Shaping a nanobody against a DUF1311 protein

The target was a DUF1311 domain-containing protein from Rhodobacterales, possibly a single domain of it. The site was a mostly helical, largely hydrophobic surface, bordered by a short loop and some acidic side chains.

The target sequence was: MKGLWAVLLLIVPMPAVAQEWDCTDFAALPQQGINACLAEEYARVDAELNAVYQSVLADAQGAMPDLIRTAQRAWIPFRDAACEAEAEFMRGAPAEAALRLSCLIRLTETRTDELGYLDHGE

The starting nanobody, 121 residues long, was: EVQLVESGGGLVQPGGSLRLSCAASGSIFNLLPKAWYRQAPGKGRELVAGITTTGTTNYADSVKGRFTISRDNAKNTLYLQMNSLRPEDTAVYYCAFSFLPLSDDSRHAYWGQGTLVTVSS

This is the structural model for those sequences.
Amino acid sequence: MKGLWAVLLLIVPMPAVAQEWDCTDFAALPQQGINACLAEEYARVDAELNAVYQSVLADAQGAMPDLIRTAQRAWIPFRDAACEAEAEFMRGAPAEAALRLSCLIRLTETRTDELGYLDHGE
Amino acid sequence: EVQLVESGGGLVQPGGSLRLSCAASGSIFNLLPKAWYRQAPGKGRELVAGITTTGTTNYADSVKGRFTISRDNAKNTLYLQMNSLRPEDTAVYYCAFSFLPLSDDSRHAYWGQGTLVTVSS
């Protein structure tokens, strides 16, 4: 009646080294790294827009929720089309995605500010 | 690929003026925020002046009223007019372009090789 603690060394297979980019120094990155870091920044900026949008909707009364939803539904395809036009300057080059993401980040931050302005409902 | 070439540096006496230029590849010049940075010997790189794609400018407190950032979109050229120069303005000056809005954050993707400005009597 003696439990031998077998130390189970789980051989955890080391995953292939995931490519993690240092997003604090874009000048040291290849274009793939710049694009990856911009995609992360866009995800953060998009999440902030969605948080502000939900907060503004929650506070809105009367006709405002439907007006805000209608404006946002129209803004999304505008954003995508506008950023596609900017990305065209580098079509077929690795920097095409960086231009698209730069535009997406800019328009999304601007939209977040504009929605925050509407947070003065009555 | 974006290439940036600075020019206009040199030796100048205190109180003098210099105009720096940064020539850029034309395909993306109008689409990216632009800035001038400087690095004094033994110090970190610091933002001097920035300009957004819409023409909004910002300046470090140490250069406000003396330096002016400007651009010529038709020539794909960024400028820094430096007036009333002081010995503490001595540094290598770099132009930089960013995919992100301008900030003190050094996430600029494209940098020139720099032009030396020396302010000495």

Numbering runs sequentially along each chain, without an antibody scheme. Every structure, gain, loss and tie described here was a computational estimate, and none was measured.

At the start, the binder's CDR1 residues I28 and L31 lay against target F89, M90 and L99. In CDR3, F99 nestled among target I34, L38, A98, L99 and S102, L100 met target F26, L38, E41 and I105, and R107 formed a salt bridge with target E41. Each mutant was compared with its parent, the best design up to then.

Our model suggested that A109W hindered recognition of the target. The CDR3 alanine had only grazed target F26, A27 and I34, and the mutant had no reliable pose. Tryptophan may have been too bulky there.

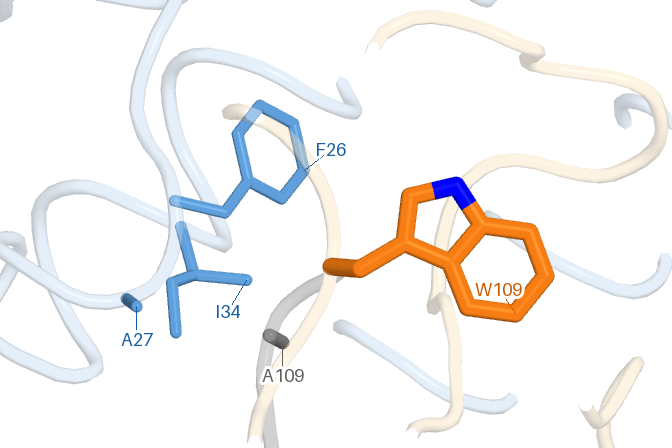
A109W, laid onto the parent's pose, near target F26, A27 and I34, with the old side chain gray, the new one orange and the target blue. These views use one predicted model apiece and draw its polar contacts as dashes; a bond that most other predictions lack is treated as absent in the text.

The L32S+S106T mutant was predicted to perform far worse than the parent. Binder L32 had brushed target L99 and S102, and binder S106 had brushed target T24. No convincing pose emerged, and the blame could not be divided.

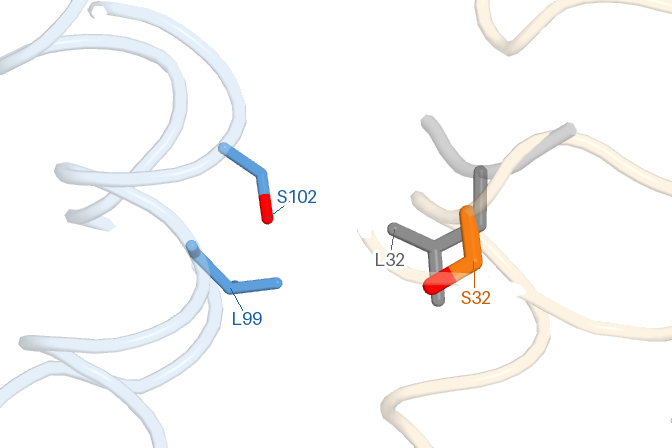
L32S beside target L99 and S102.

Consider L32N+R107K, which tended to worsen modelled binding. The pose was again uncertain. Lysine kept the charge that had paired with target E41, but lacked arginine's reach. Both mutants with a polar residue at binder position 32 had suffered, hinting that leucine mattered, though neither isolated it.

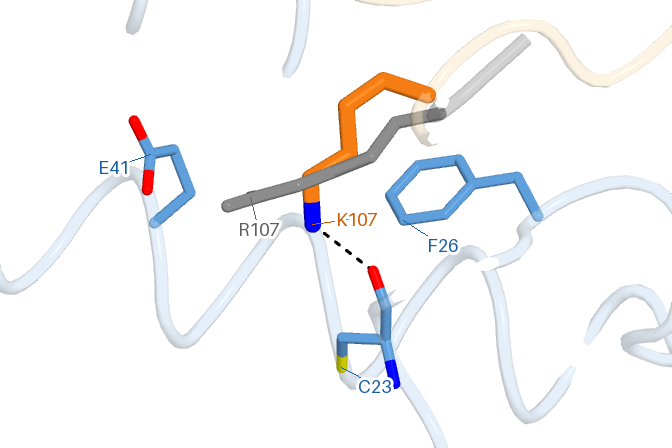
R107K with target C23, F26 and E41.

Given P101L, predicted binding dropped. The proline had made only glancing contact with target I105 and E109, yet the mutant could not be placed with confidence. Its ring may have held CDR3 in shape.

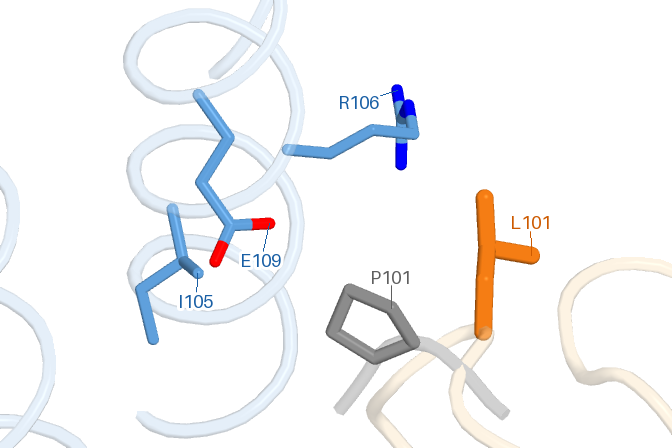
P101L near target I105, R106 and E109.

With L31F+F99Y, the binder was expected to bind far better, and this became the parent. Binder F31 covered target F89 and L99, as leucine had. Binder Y99 kept target I34, L38, A98 and the backbone hydrogen bond to S102, while losing L99. Larger aromatic side chains may have filled the surface better, but neither edit could be credited alone.

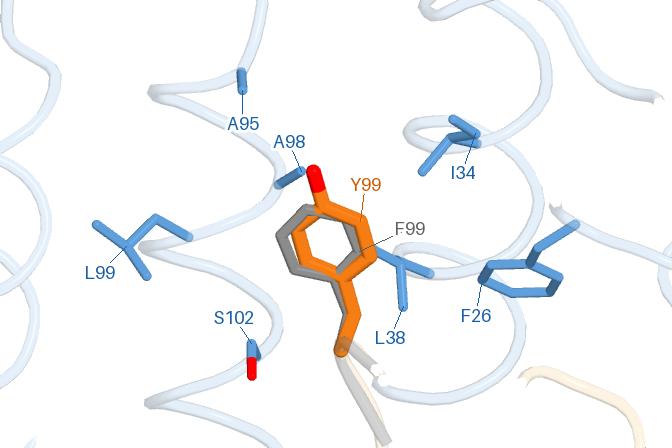
F99Y among target F26, I34, L38, A95, A98, L99 and S102.

The binder bearing L100I underperformed the parent in prediction. Leucine had spanned target L38, E41 and I105, whereas isoleucine reached only I105. Despite new contacts elsewhere, branching nearer the backbone seemed to fit poorly.

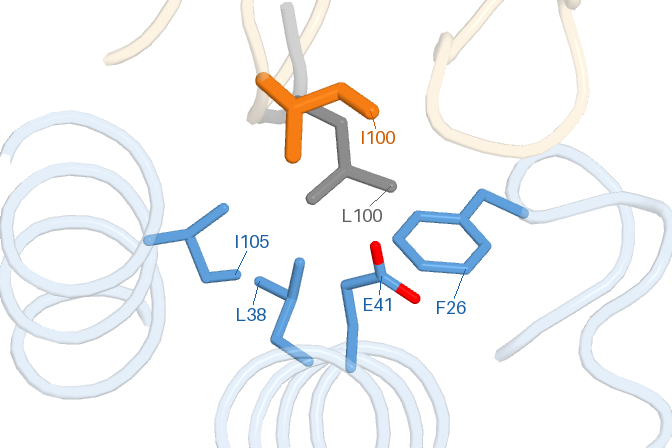
L100I with target F26, L38, E41 and I105.

The model indicated that H108T enhanced recognition, so it was carried forward. Histidine had rested on target F26. Threonine instead made a backbone-to-backbone hydrogen bond with target A27, and binder S106 gained one with target F26. A smaller side chain probably let the two backbones approach.

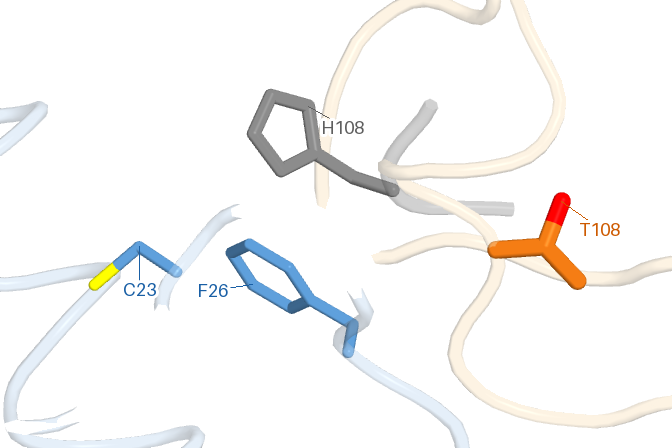
H108T beside target C23 and F26.

Against the target, the D104Y mutant was computed to do worse than the parent. Neither side chain at this CDR3 position touched the target steadily, so contacts did not explain the loss.

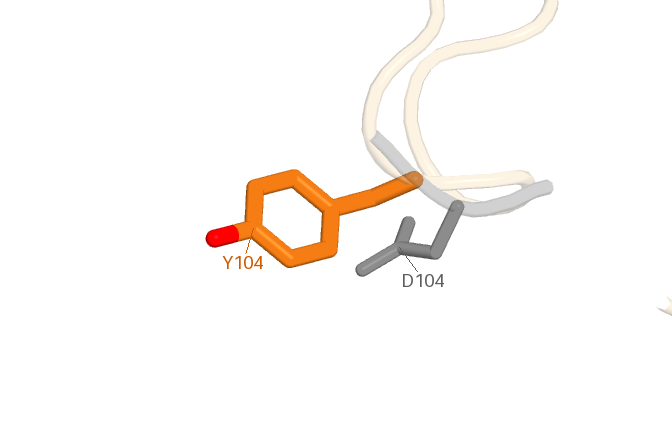
D104Y, with no target residue close enough to draw.

Next came I28E+F31S, which sharply worsened predicted binding. Binder I28 had covered target M90 and L99, and binder F31 had covered target E86, F89 and L99. No trustworthy pose remained. Together, the edits offered a charge and a small hydroxyl to a mostly greasy patch, a likely mismatch.

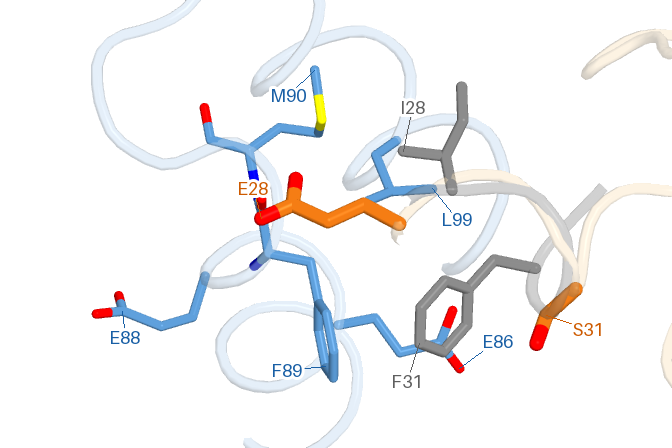
I28E+F31S, laid onto the parent's pose, near target E86, E88, F89, M90 and L99.

With T56S+Y110L, modelled binding rose, giving a new parent. Position 56, in CDR2, had no lasting contact before or after. Binder Y110 had skimmed target Q31, while leucine settled against target F26 and I34. Binder R107 traded its E41 salt bridge for packing on target C23 and T24 and a hydrogen bond to the C23 backbone, and S106 lost its bond to target F26. The leucine seemed the likelier contributor, though it was not introduced alone.

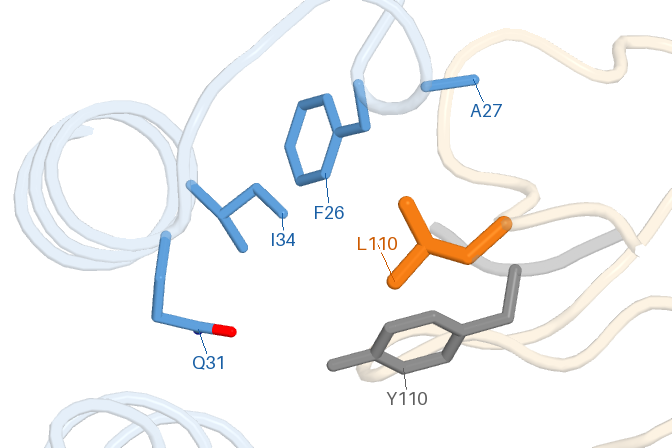
Y110L with target F26, A27, Q31 and I34.

If Y99I was made, the binder was expected to bind far worse. Tyrosine had bridged target I34, L38, A98, L99 and S102, and isoleucine yielded no dependable pose. Hydrophobicity alone was apparently not enough, as this pocket seemed to need a broad ring.

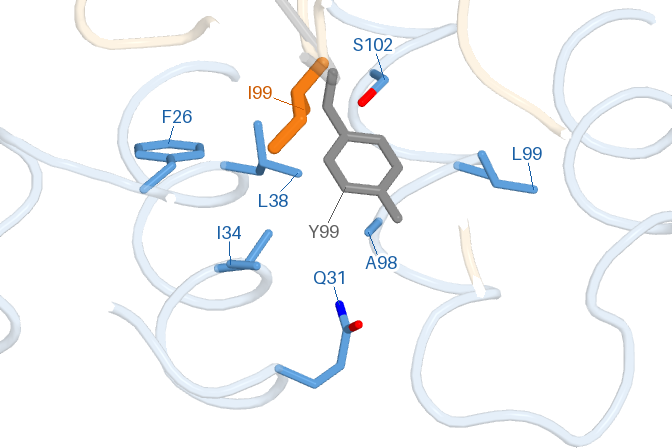
Y99I among target F26, Q31, I34, L38, A98, L99 and S102.

The binder bearing D104Y, now on the newer parent, fell short of it in the model. The position still made no steady contact, but binder Y99 lost target L99 and binder R107 lost target C23. Aspartate may have supported the loop's shape indirectly.

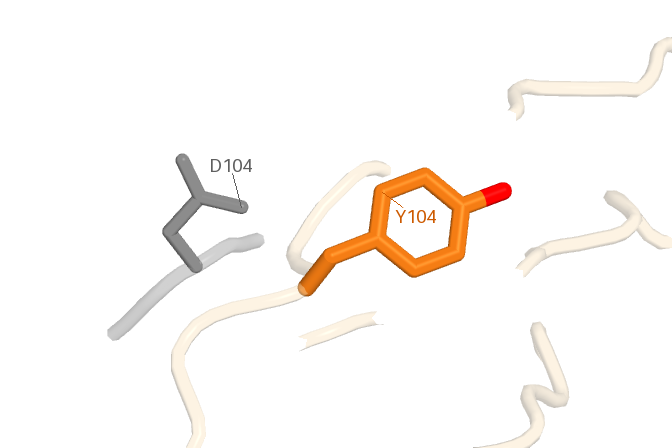
D104Y, with the parent laid onto the new pose and no target residue close enough to draw.

Our model suggested that T108Y+L110Y greatly hindered recognition. Binder position 108 lay against target F26 before and after, but Y110 exchanged target F26 and I34 for A27. Binder R107 also lost its hydrogen bond to target C23. Two large rings may have crowded this corner.

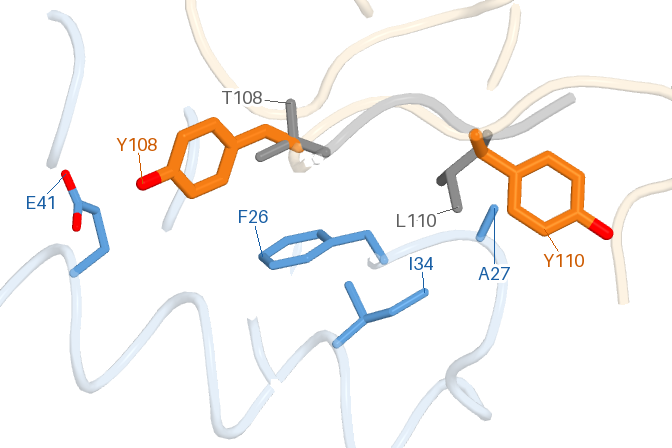
T108Y+L110Y near target F26, A27, I34 and E41.

The D104Y+T108Y mutant was predicted to perform far below the parent. Binder Y104 now touched and hydrogen-bonded to target E109, and Y108 stayed on target F26. However, binder Y99 lost its packing on target L99 and S102, and L100 left target E41. The new peripheral bond seemingly could not repay a disturbed core.

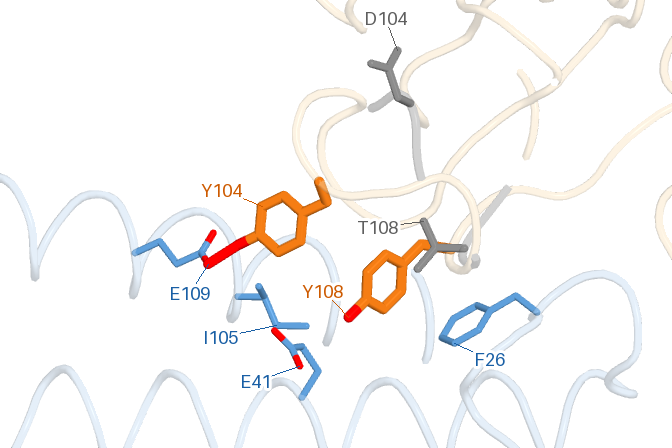
D104Y+T108Y with target F26, E41, I105 and E109.

Now consider T108Y alone, which tended to weaken computed binding. Tyrosine met target F26 as threonine had, but neighboring R107 lost hold of target C23, perhaps displaced by the ring. The loss was smaller than in the two preceding mutants, suggesting that L110Y and D104Y had each added harm.

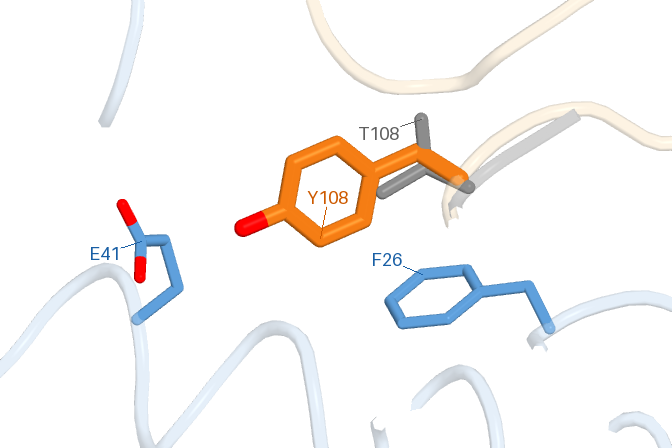
T108Y beside target F26 and E41.

Given P33N+T108Y, predicted binding stayed about level, and the parent was retained. Binder Y108 again sat on target F26, and R107 again lost target C23. P33N, in CDR1, may have offset the tyrosine's cost, but neither proline nor asparagine held a target contact that would explain it.

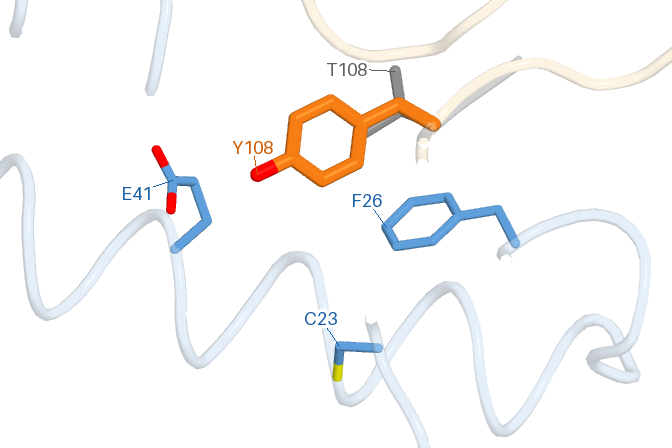
T108Y near target C23, F26 and E41.

With L110A, the binder was expected to bind less well. Alanine gave up target F26 and I34 and merely grazed A27, and the return of binder R107's salt bridge to target E41 did not compensate. Alanine was probably too small here, just as tyrosine had seemed too large.

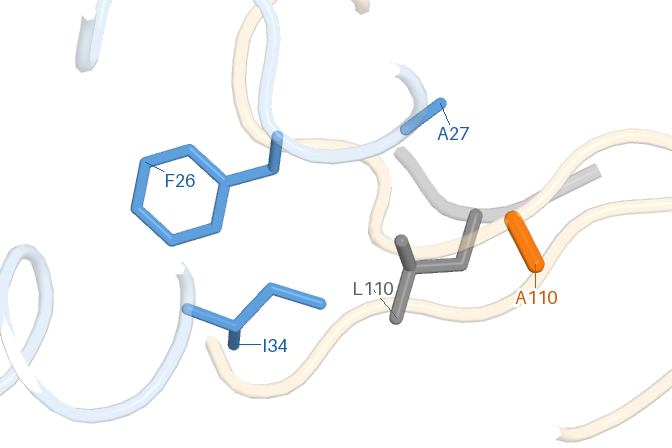
L110A with target F26, A27 and I34.

The binder bearing L100Y badly underperformed the parent in prediction. Tyrosine hydrogen-bonded to target E41 and E109 and still touched I105, but it lost L38, while binder Y99 lost target L99. Both replacements of binder L100 had forfeited target L38, so leucine's fit appeared to matter more than added polar bonds.

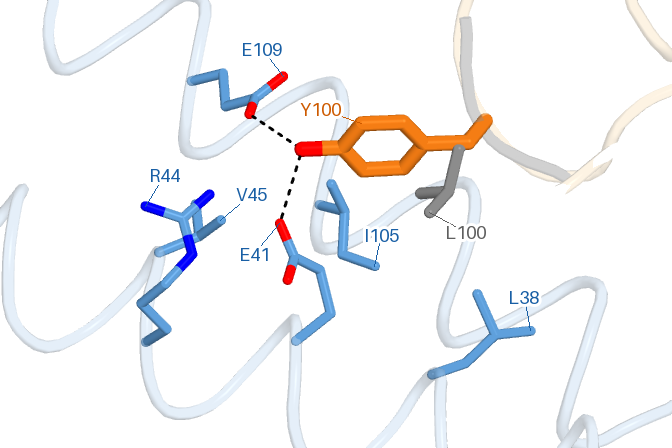
L100Y among target L38, E41, R44, V45, I105 and E109.

The best design overall carried L31F+T56S+F99Y+H108T+Y110L. It was predicted to bind far better than the starting nanobody, with moderate confidence in its interface.

Its sequence was: EVQLVESGGGLVQPGGSLRLSCAASGSIFNFLPKAWYRQAPGKGRELVAGITTTGSTNYADSVKGRFTISRDNAKNTLYLQMNSLRPEDTAVYYCAFSYLPLSDDSRTALWGQGTLVTVSS

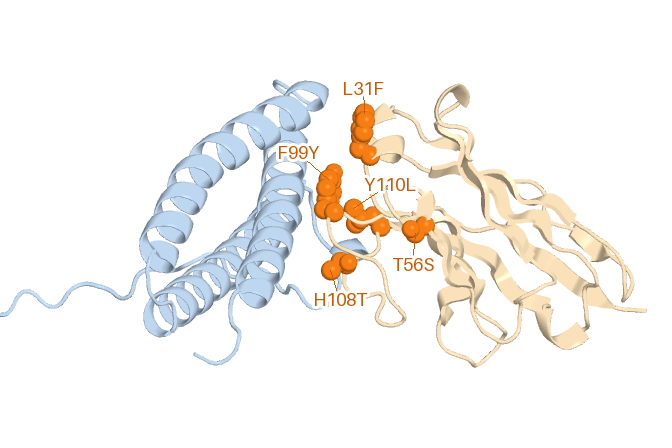
The final complex, with the target pale blue, the binder pale orange and side chains that differ from the start as orange spheres.

So what did this target want from a binder? The predictions favored an aromatic ring at binder position 99, among target I34, L38, A98, L99 and S102, and leucine at 100, reaching target L38, E41 and I105. They favored hydrophobic side chains at binder positions 28, 31 and 32, over target F89, M90 and L99. Along the target's short loop, they favored keeping binder R107 against C23 and T24, a small threonine at 108 beside target F26, and a mid-sized leucine at 110 on target F26 and I34.

They also favored leaving binder P101 and D104 alone, although these made little or no contact. They disfavored polar replacements on CDR1's contact face, bulky rings at binder positions 108 to 110, and new hydrogen bonds gained at the expense of hydrophobic packing.